# Reading a minibinder interface on an amino acid decarboxylase

An arginine stands on a strand of this target, offering a positive charge, hydrogen-bond donors and a long flank for other side chains to lie against. The target is an amino acid decarboxylase from Pseudomonadota, possibly just one domain of it, and the binder was a 90-residue miniprotein. Every structure and binding outcome described here was predicted by computation, not measured.

Target sequence: MALKQYGIEKFGRLIDQNIAQGHYFSGLIEAEPTLELTAPTSINIVCFRYRGDGLTAERQKALDTEIMLRLQEDGIAALSDTTVHGQHCLRVAINNHRTRRDDLDLLVRETVRLGQEISRPGVAG

Starting binder: QILSVEEKQFEFPSVEEVLKAYENKAPGITLKDMLEAPPSEFEETPDGEKVLTLSNKRRKNGYLATVTVTVIKKGKKLRVEVEDKIEELQ

Backbone model:
């Protein structure tokens, strides 16, 4: 009985998945009218924000910060934040090869939902 | 209201120790990723320093804890600054 040769192709696919997931996530952001990329996507790092037309920089930062906190509290994602060219933004680094596209779909959907919920009249405005 | 602030500065030989001390406290912030980040993520100062600042925030029981990590590159030298801040939310 011959031993089967595998694993090398699987390891190659696992290494490439993080890069592909970064591009997939960037594509979701680009397709979403309420979100915007704040920096060119590099490898597996995506920087973005909730598009808050008419907000001051301070209120924009407060909105994205609340989204980040709620995503963490709801168990959806643990993000970092940063400032790029003077603009506060959320940052995702996809380092876990077990991340699925469904996880990224959920992250975008929940980011949009939270941004809309927080922006409703009678909340942060 | 800010209840506590702690700042530490590290130079290049201590980067591995900083990485270990803070990776579990600040999900989404790894010093390896910061050190390997593309030049476009870094902001350049007038003095020729290249700076990247990331933070992570956690909220519990009316308090906000922020860990902020700043990597500063100048020539062949690296400096890493870490700030731990705890604030009471209104």
């Amino acid at each position: 009985m011959a031993l089967k040769q595998y694993g090398i192709e699987k390891f190659g696919r696992l290494i490439d998945q993080n890069i592909a997931q970064g591009h997939y996530f960037s594509g979701l952001i680009e397709a979403e009218p309420t979100l915007e990329l704040t920096a060119p996507t590099s490898i597996n790092i995506v920087c973005f924000r909730y598009r808050g037309d008419g907000l001051t920089a301070e209120r924009q930062k407060a909105l994205d910060t609340e989204i980040m906190l709620r995503l963490q509290e709801d168990g959806i994602a643990a993000l970092s934040d940063t400032t790029v060219h003077g603009q506060h933004c959320l940052r995702v680094a996809i380092n876990n090869h077990r991340t699925r596209r469904d996880d990224l779909d959920l992250l975008v959907r929940e980011t949009v939902r939270l941004g809309q919920e927080i922006s409703r009249p009678g909340v942060a405005g | 209201q800010i209840l506590s602030v702690e700042e530490k500065q590290f130079e290049f030989p201590s980067v591995e120790e900083v990485l270990k001390a803070y990776e579990n406290k600040a999900p989404g912030i790894t010093l390896k990723d910061m050190l390997e980040a593309p030049p476009s993520e870094f902001e350049e100062t007038p003095d020729g320093e290249k700076v990247l600042t990331l933070s992570n925030k956690r909220r519990k029981n009316g308090y906000l804890a922020t860990v902020t990590v700043t990597v500063i590159k100048k020539g062949k030298k690296l400096r890493v600054e870490v700030e731990d801040k705890i604030e009471e939310l209104q």

The arginine was target R91, which formed a salt bridge with binder E41 in the starting model. The binder's third strand ran along target D81 and T82, making backbone hydrogen bonds through S55 and T53, and continued to a target helix carrying E66, L69 and E73. Elsewhere, binder E43 reached the target loop at H85, and binder D33 hydrogen-bonded to target N95.

Each step changed the baseline, meaning the best design up to that point, and was compared with it. All changes were made in the binder.

## Step 1: L54R

In silico, the L54R variant's affinity fell far below that of the baseline. L54, on the binder's third strand, had rested against target T82 and R91. With arginine there, no reliable bound arrangement emerged. A plausible reading is that a nonpolar contact was traded for a positive charge beside the already positive R91. The change was dropped.

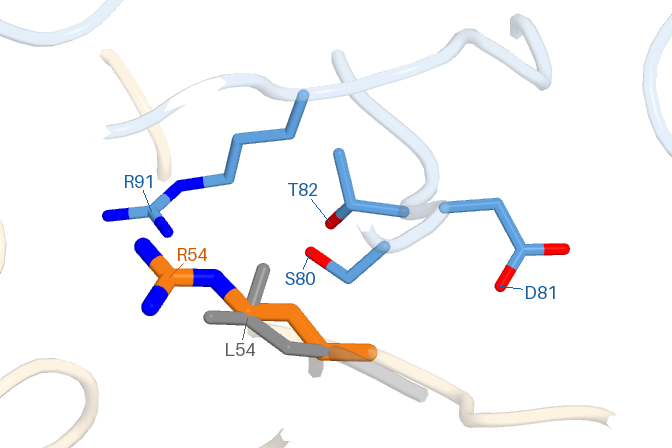
L54R near target S80, D81, T82 and R91, with the old side chain in gray, the new one in orange and target residues in blue. In every panel, a dashed line is a polar contact in that particular model; the text goes by what most predictions agree on, which may be fewer bonds.

## Step 2: E43G

The E43G variant was predicted to bind much less avidly than the baseline. E43, on the binder's second strand, had hydrogen-bonded to the backbone of target H85, and the variant could not be placed on the target with confidence. Glycine has no side chain to accept such a bond and also tends to destabilize strands, so either effect may have contributed. E43 was retained.

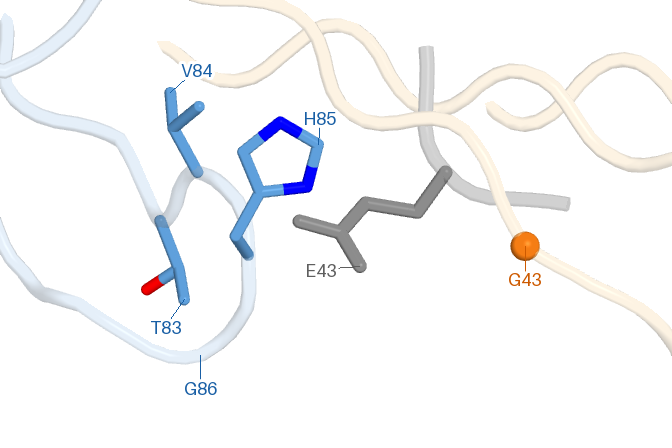
E43G, overlaid on the earlier design's pose, with target T83, V84, H85 and G86.

## Step 3: E43L/R59V

Once E43L/R59V was in the sequence, the expected affinity was far lower. Besides the E43 bond to H85, this pair removed R59, a third-strand residue that had formed salt bridges with target E66 and E73 and leaned on L69. Neither leucine nor valine can make those polar interactions, and the model found no convincing complex. The loss could not be divided between the two changes, and both were discarded.

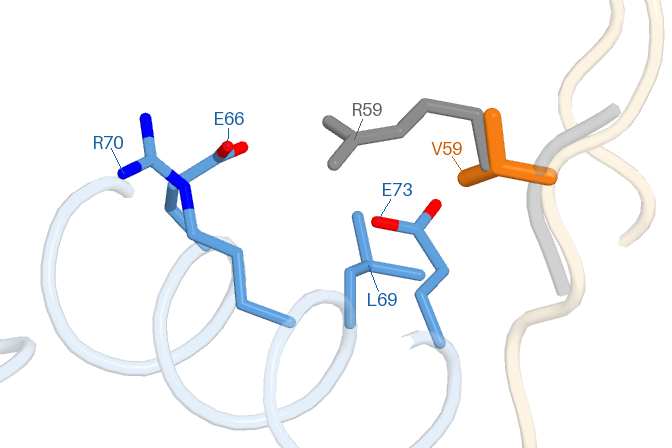
R59V, overlaid on the earlier design's pose, with target E66, L69, R70 and E73.

## Step 4: R59Q

In the R59Q variant, the modelled association was much weaker than in the baseline. Glutamine is polar and fairly long, and it would have removed the like-charge approach of binder R59 to target R70. Even so, no dependable binding mode remained. This suggested that the attraction to E66 and E73 outweighed any repulsion from R70, and that a neutral amide could not supply it. R59 stayed.

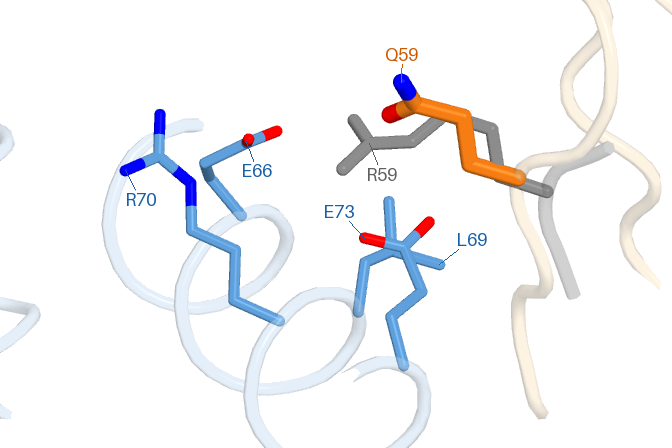
R59Q, overlaid on the earlier design's pose, with target E66, L69, R70 and E73.

## Step 5: I72T

Predicted binding after I72T remained comparable to the baseline. This position lay on the binder's fourth strand, and neither residue made lasting contact with the target. Threonine, like isoleucine, branches at the beta carbon and suits a strand, which may explain the tolerance. With no gain, the change was not kept.

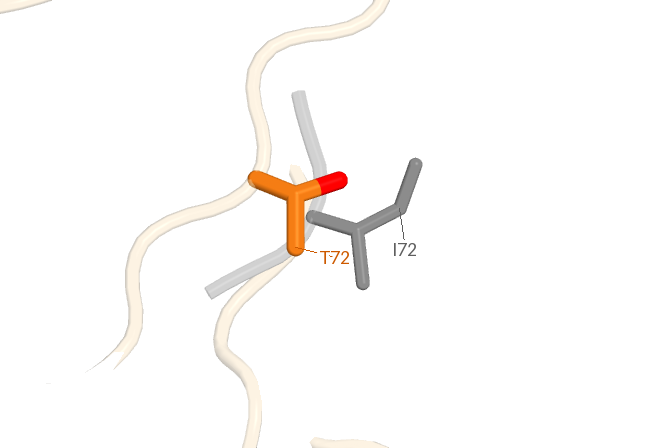
I72T, with no target residue close enough to be drawn.

## Step 6: G28L

For the binder carrying G28L, the computed association was on par with the baseline. G28, in a binder loop, had only grazed target A78 and S80, and leucine found no stable contact at all. Binder I29 lost its packing against S80, while binder E41 gained packing against target I45 and R91. These shifts may have offset each other. The baseline kept glycine.

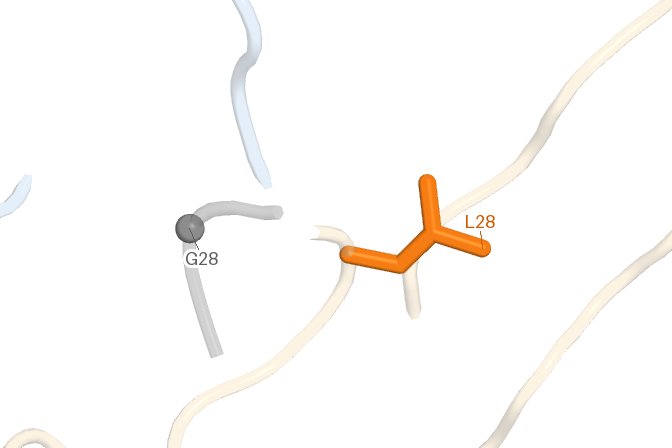
G28L, with the old binder overlaid on the new pose and no target residue close enough to be drawn.

## Step 7: R58N

In silico, the R58N variant's affinity roughly matched that of the baseline. Both side chains merely brushed target L69 and Q72. Although R58 sat next to R59 on the third strand, it had no salt bridge with the target to lose. Neighbors on a strand point in opposite directions, so they can have very different roles. The change was not adopted.

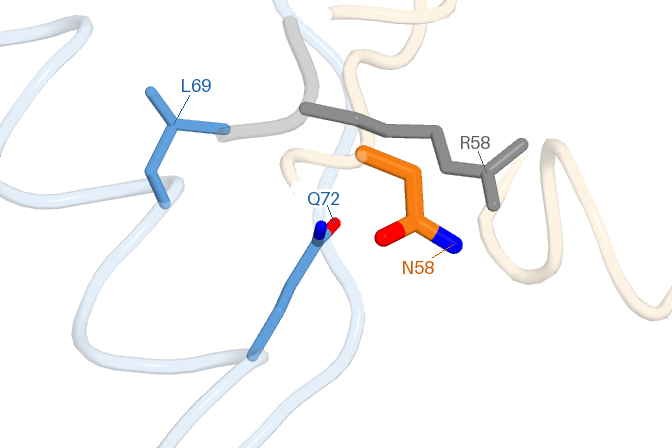
R58N beside target L69 and Q72.

## Step 8: E43W

The E43W variant was expected to bind far less avidly than the baseline. Its complex was too uncertain for new contacts to be read. Tryptophan offers a large surface, but cannot accept a hydrogen bond as a carboxylate does. Since the smallest and largest residues had both fared poorly here, loss of the bond to the H85 backbone was a simpler explanation than size. E43 again stayed.

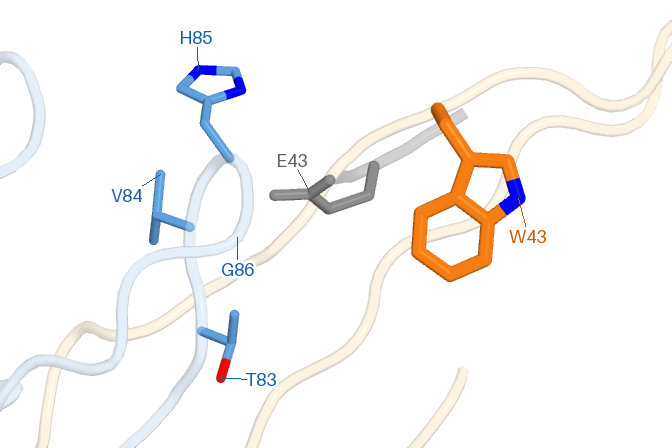
E43W, overlaid on the earlier design's pose, with target T83, V84, H85 and G86.

## Step 9: E81T

Once E81T was in the sequence, the predicted affinity was higher. Binder position 81, on the fifth strand, had no persistent contact with the target before or after, and binder L54 actually lost its packing against target T82. The contacts therefore did not explain the gain. Threonine's preference for strands might have steadied the binder's sheet, but that is conjecture. E81T entered the baseline.

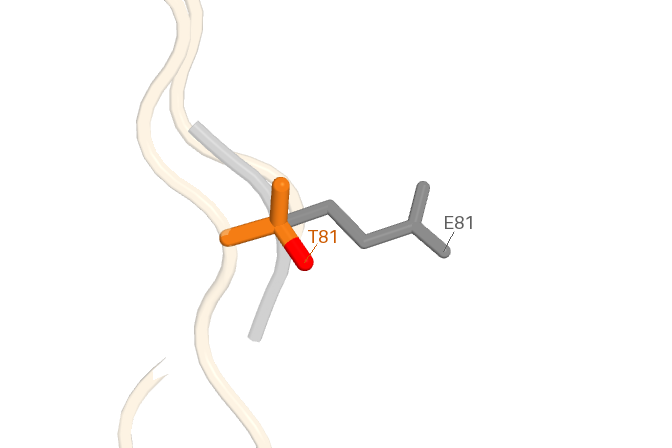
Binder change E81T, with no target residue close enough to be drawn.

## Step 10: L54V

In the L54V variant, the modelled association was about as strong as in the new baseline. Valine lay against target R91 just as leucine had, although binder E43 lost a hydrogen bond that it made in the baseline to the backbone of target G86. Unlike arginine, a smaller nonpolar residue was evidently tolerated beside R91. The change was not carried forward from this step.

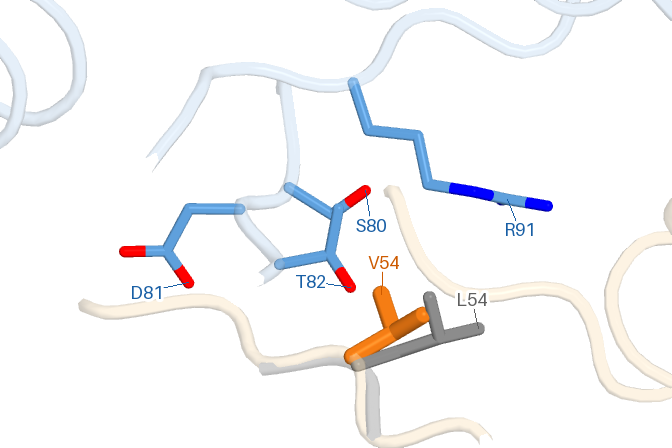
L54V near target S80, D81, T82 and R91.

## Step 11: R58M

Computed binding after R58M deteriorated. Methionine skimmed target L69 and Q72 as arginine had, and binder T30 even gained a hydrogen bond to target N95, so the contacts gave no clear cause. Lost charge alone was an unlikely reason, because neutral asparagine had been tolerated on the previous baseline. The position may simply prefer a polar residue. R58 was retained.

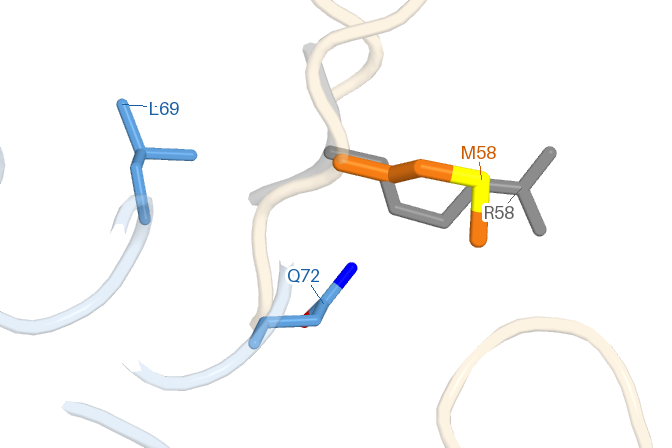
R58M beside target L69 and Q72.

## Step 12: R59L

For the binder carrying R59L, the predicted association was strongly disfavored relative to the baseline. Leucine might in principle have preserved the packing against target L69, but it could not pair with E66 and E73, and no credible complex was obtained. Every replacement tried at position 59, polar or nonpolar, had removed the positive charge, which made that charge the likeliest requirement. The change was rejected.

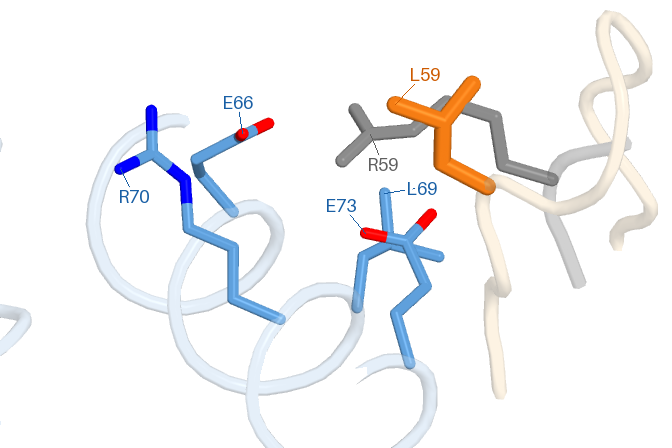
R59L, overlaid on the earlier design's pose, with target E66, L69, R70 and E73.

## Step 13: T30I/L54V

In silico, the T30I/L54V variant's affinity improved over the baseline. T30, on the binder's second helix, had lightly touched target N95, whereas I30 had no regular partner on the target. V54 kept the contact with R91. Binder N56 moved its hydrogen bond from the backbone of target L79 to S80, and the E43 bond to G86 was lost.

L54V alone had been neutral on this same baseline, so the gain pointed to T30I, by itself or in combination with valine. The contacts did not show how it helped. Both changes joined the baseline.

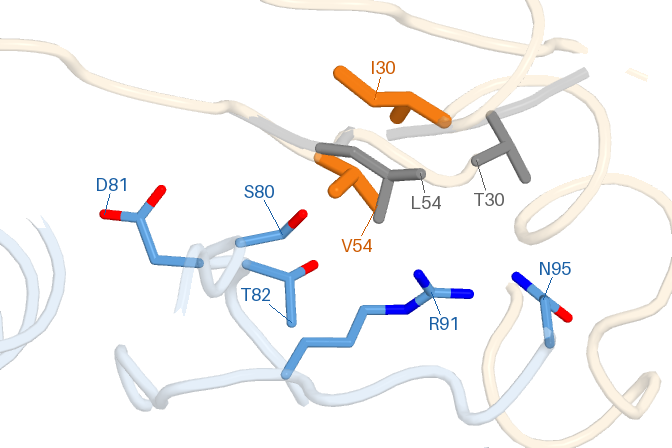
L54V and T30I with target S80, D81, T82, R91 and N95.

## Step 14: S55N/L64N

The S55N/L64N variant was predicted to bind less avidly than the baseline. N55 preserved the hydrogen bonds of serine to target D81, including the one between backbones. On the fourth strand, N64 gave up the nonpolar contact of leucine with target L69. Binder K57 also lost its packing against T65 and its salt bridge with D81. A looser hold on the target helix was a possible cause, but neither change was tested alone. Both were dropped.

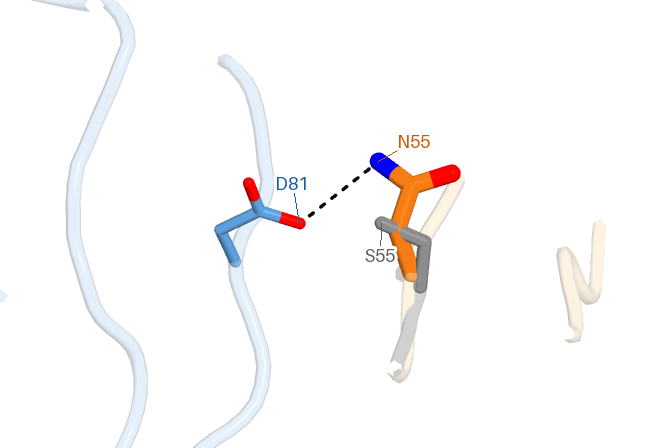
S55N beside target D81.

## Step 15: E43D/V54A

Once E43D/V54A was in the sequence, the expected affinity was lower. D43 kept the hydrogen bond to the H85 backbone and also nestled against that residue, consistent with a carboxylate suiting this loop. A54 made only glancing contact with target D81, T82 and R91, where valine had rested on R91. Binder N56 switched from S80 back to the L79 backbone, and K57 lost its backbone hydrogen bond to target Q72.

Alanine may have been too small, or the shorter aspartate may have shifted the binder. The pair did not separate these possibilities, and neither change was kept.

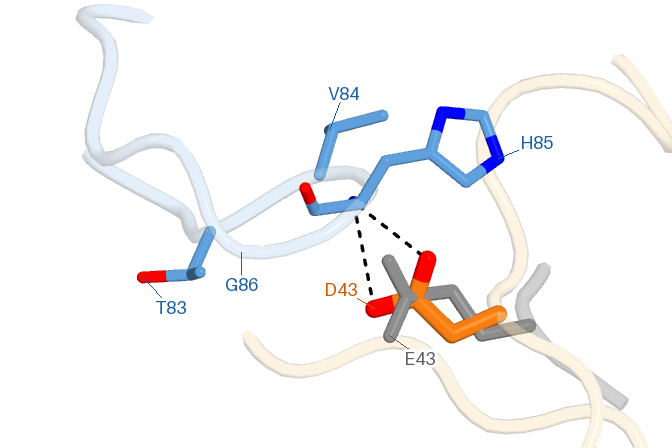
E43D with target T83, V84, H85 and G86.

## Step 16: L52Y

In the L52Y variant, the modelled association was stronger than in the baseline. L52, on the third strand, had scarcely reached target T82. Y52 both lay against R91 and hydrogen-bonded to it. Tyrosine suits an arginine partner because its ring can cover the side chain while its hydroxyl accepts a hydrogen bond, and this probably contributed to the gain.

The surroundings also rearranged. Binder I30 now packed against target A78 and L79, and binder E36 gained a backbone hydrogen bond with R91. In exchange, the V54 contact with R91, the N56 bond to S80 and the K57 salt bridge with D81 disappeared. L52Y was kept.

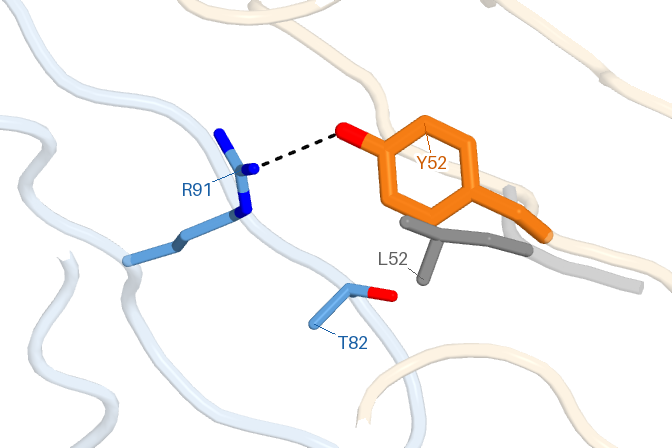
L52Y with target T82 and R91.

## The resulting design

The best design overall carried T30I/L52Y/L54V/E81T. It was predicted to bind far better than the starting binder, and its interface was modelled with confidence.

Final binder: QILSVEEKQFEFPSVEEVLKAYENKAPGIILKDMLEAPPSEFEETPDGEKVYTVSNKRRKNGYLATVTVTVIKKGKKLRVTVEDKIEELQ

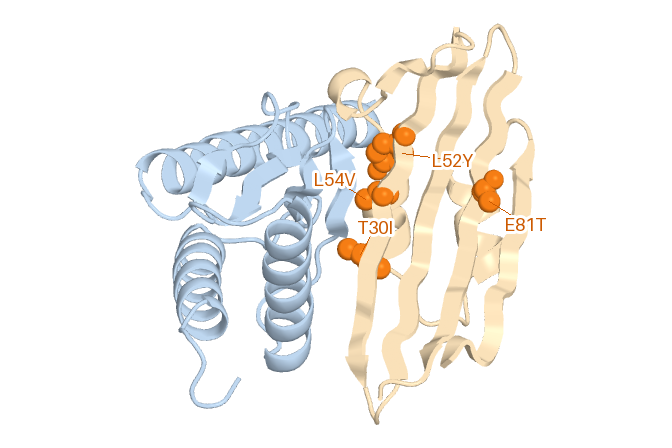
The whole final complex, with the target in pale blue, the binder in pale orange and the side chains that differ from the start as orange spheres.

## What this target wants from a binder

The predictions favored arginine at binder position 59, bridging target E66 and E73, and a carboxylate at position 43, bonded to the H85 backbone. Glutamate was the best-supported choice there. Between these sites, binder T53 and S55 held the target strand at T82 and D81, while N56 and K57 bonded to Q72.

Around target R91, the predictions favored tyrosine at position 52, alongside the E41 salt bridge and backbone hydrogen bonds from D33 and E36. Leucine or valine suited position 54. Isoleucine at position 30 ended up against target A78 and L79, and threonine at binder position 81 helped without a steady contact.

The predictions argued against neutralizing R59, removing the acid at position 43, placing arginine at position 54 near R91, or putting methionine at position 58. The pairs S55N/L64N and E43D/V54A were also disfavored, although the part played by each individual change remained unresolved.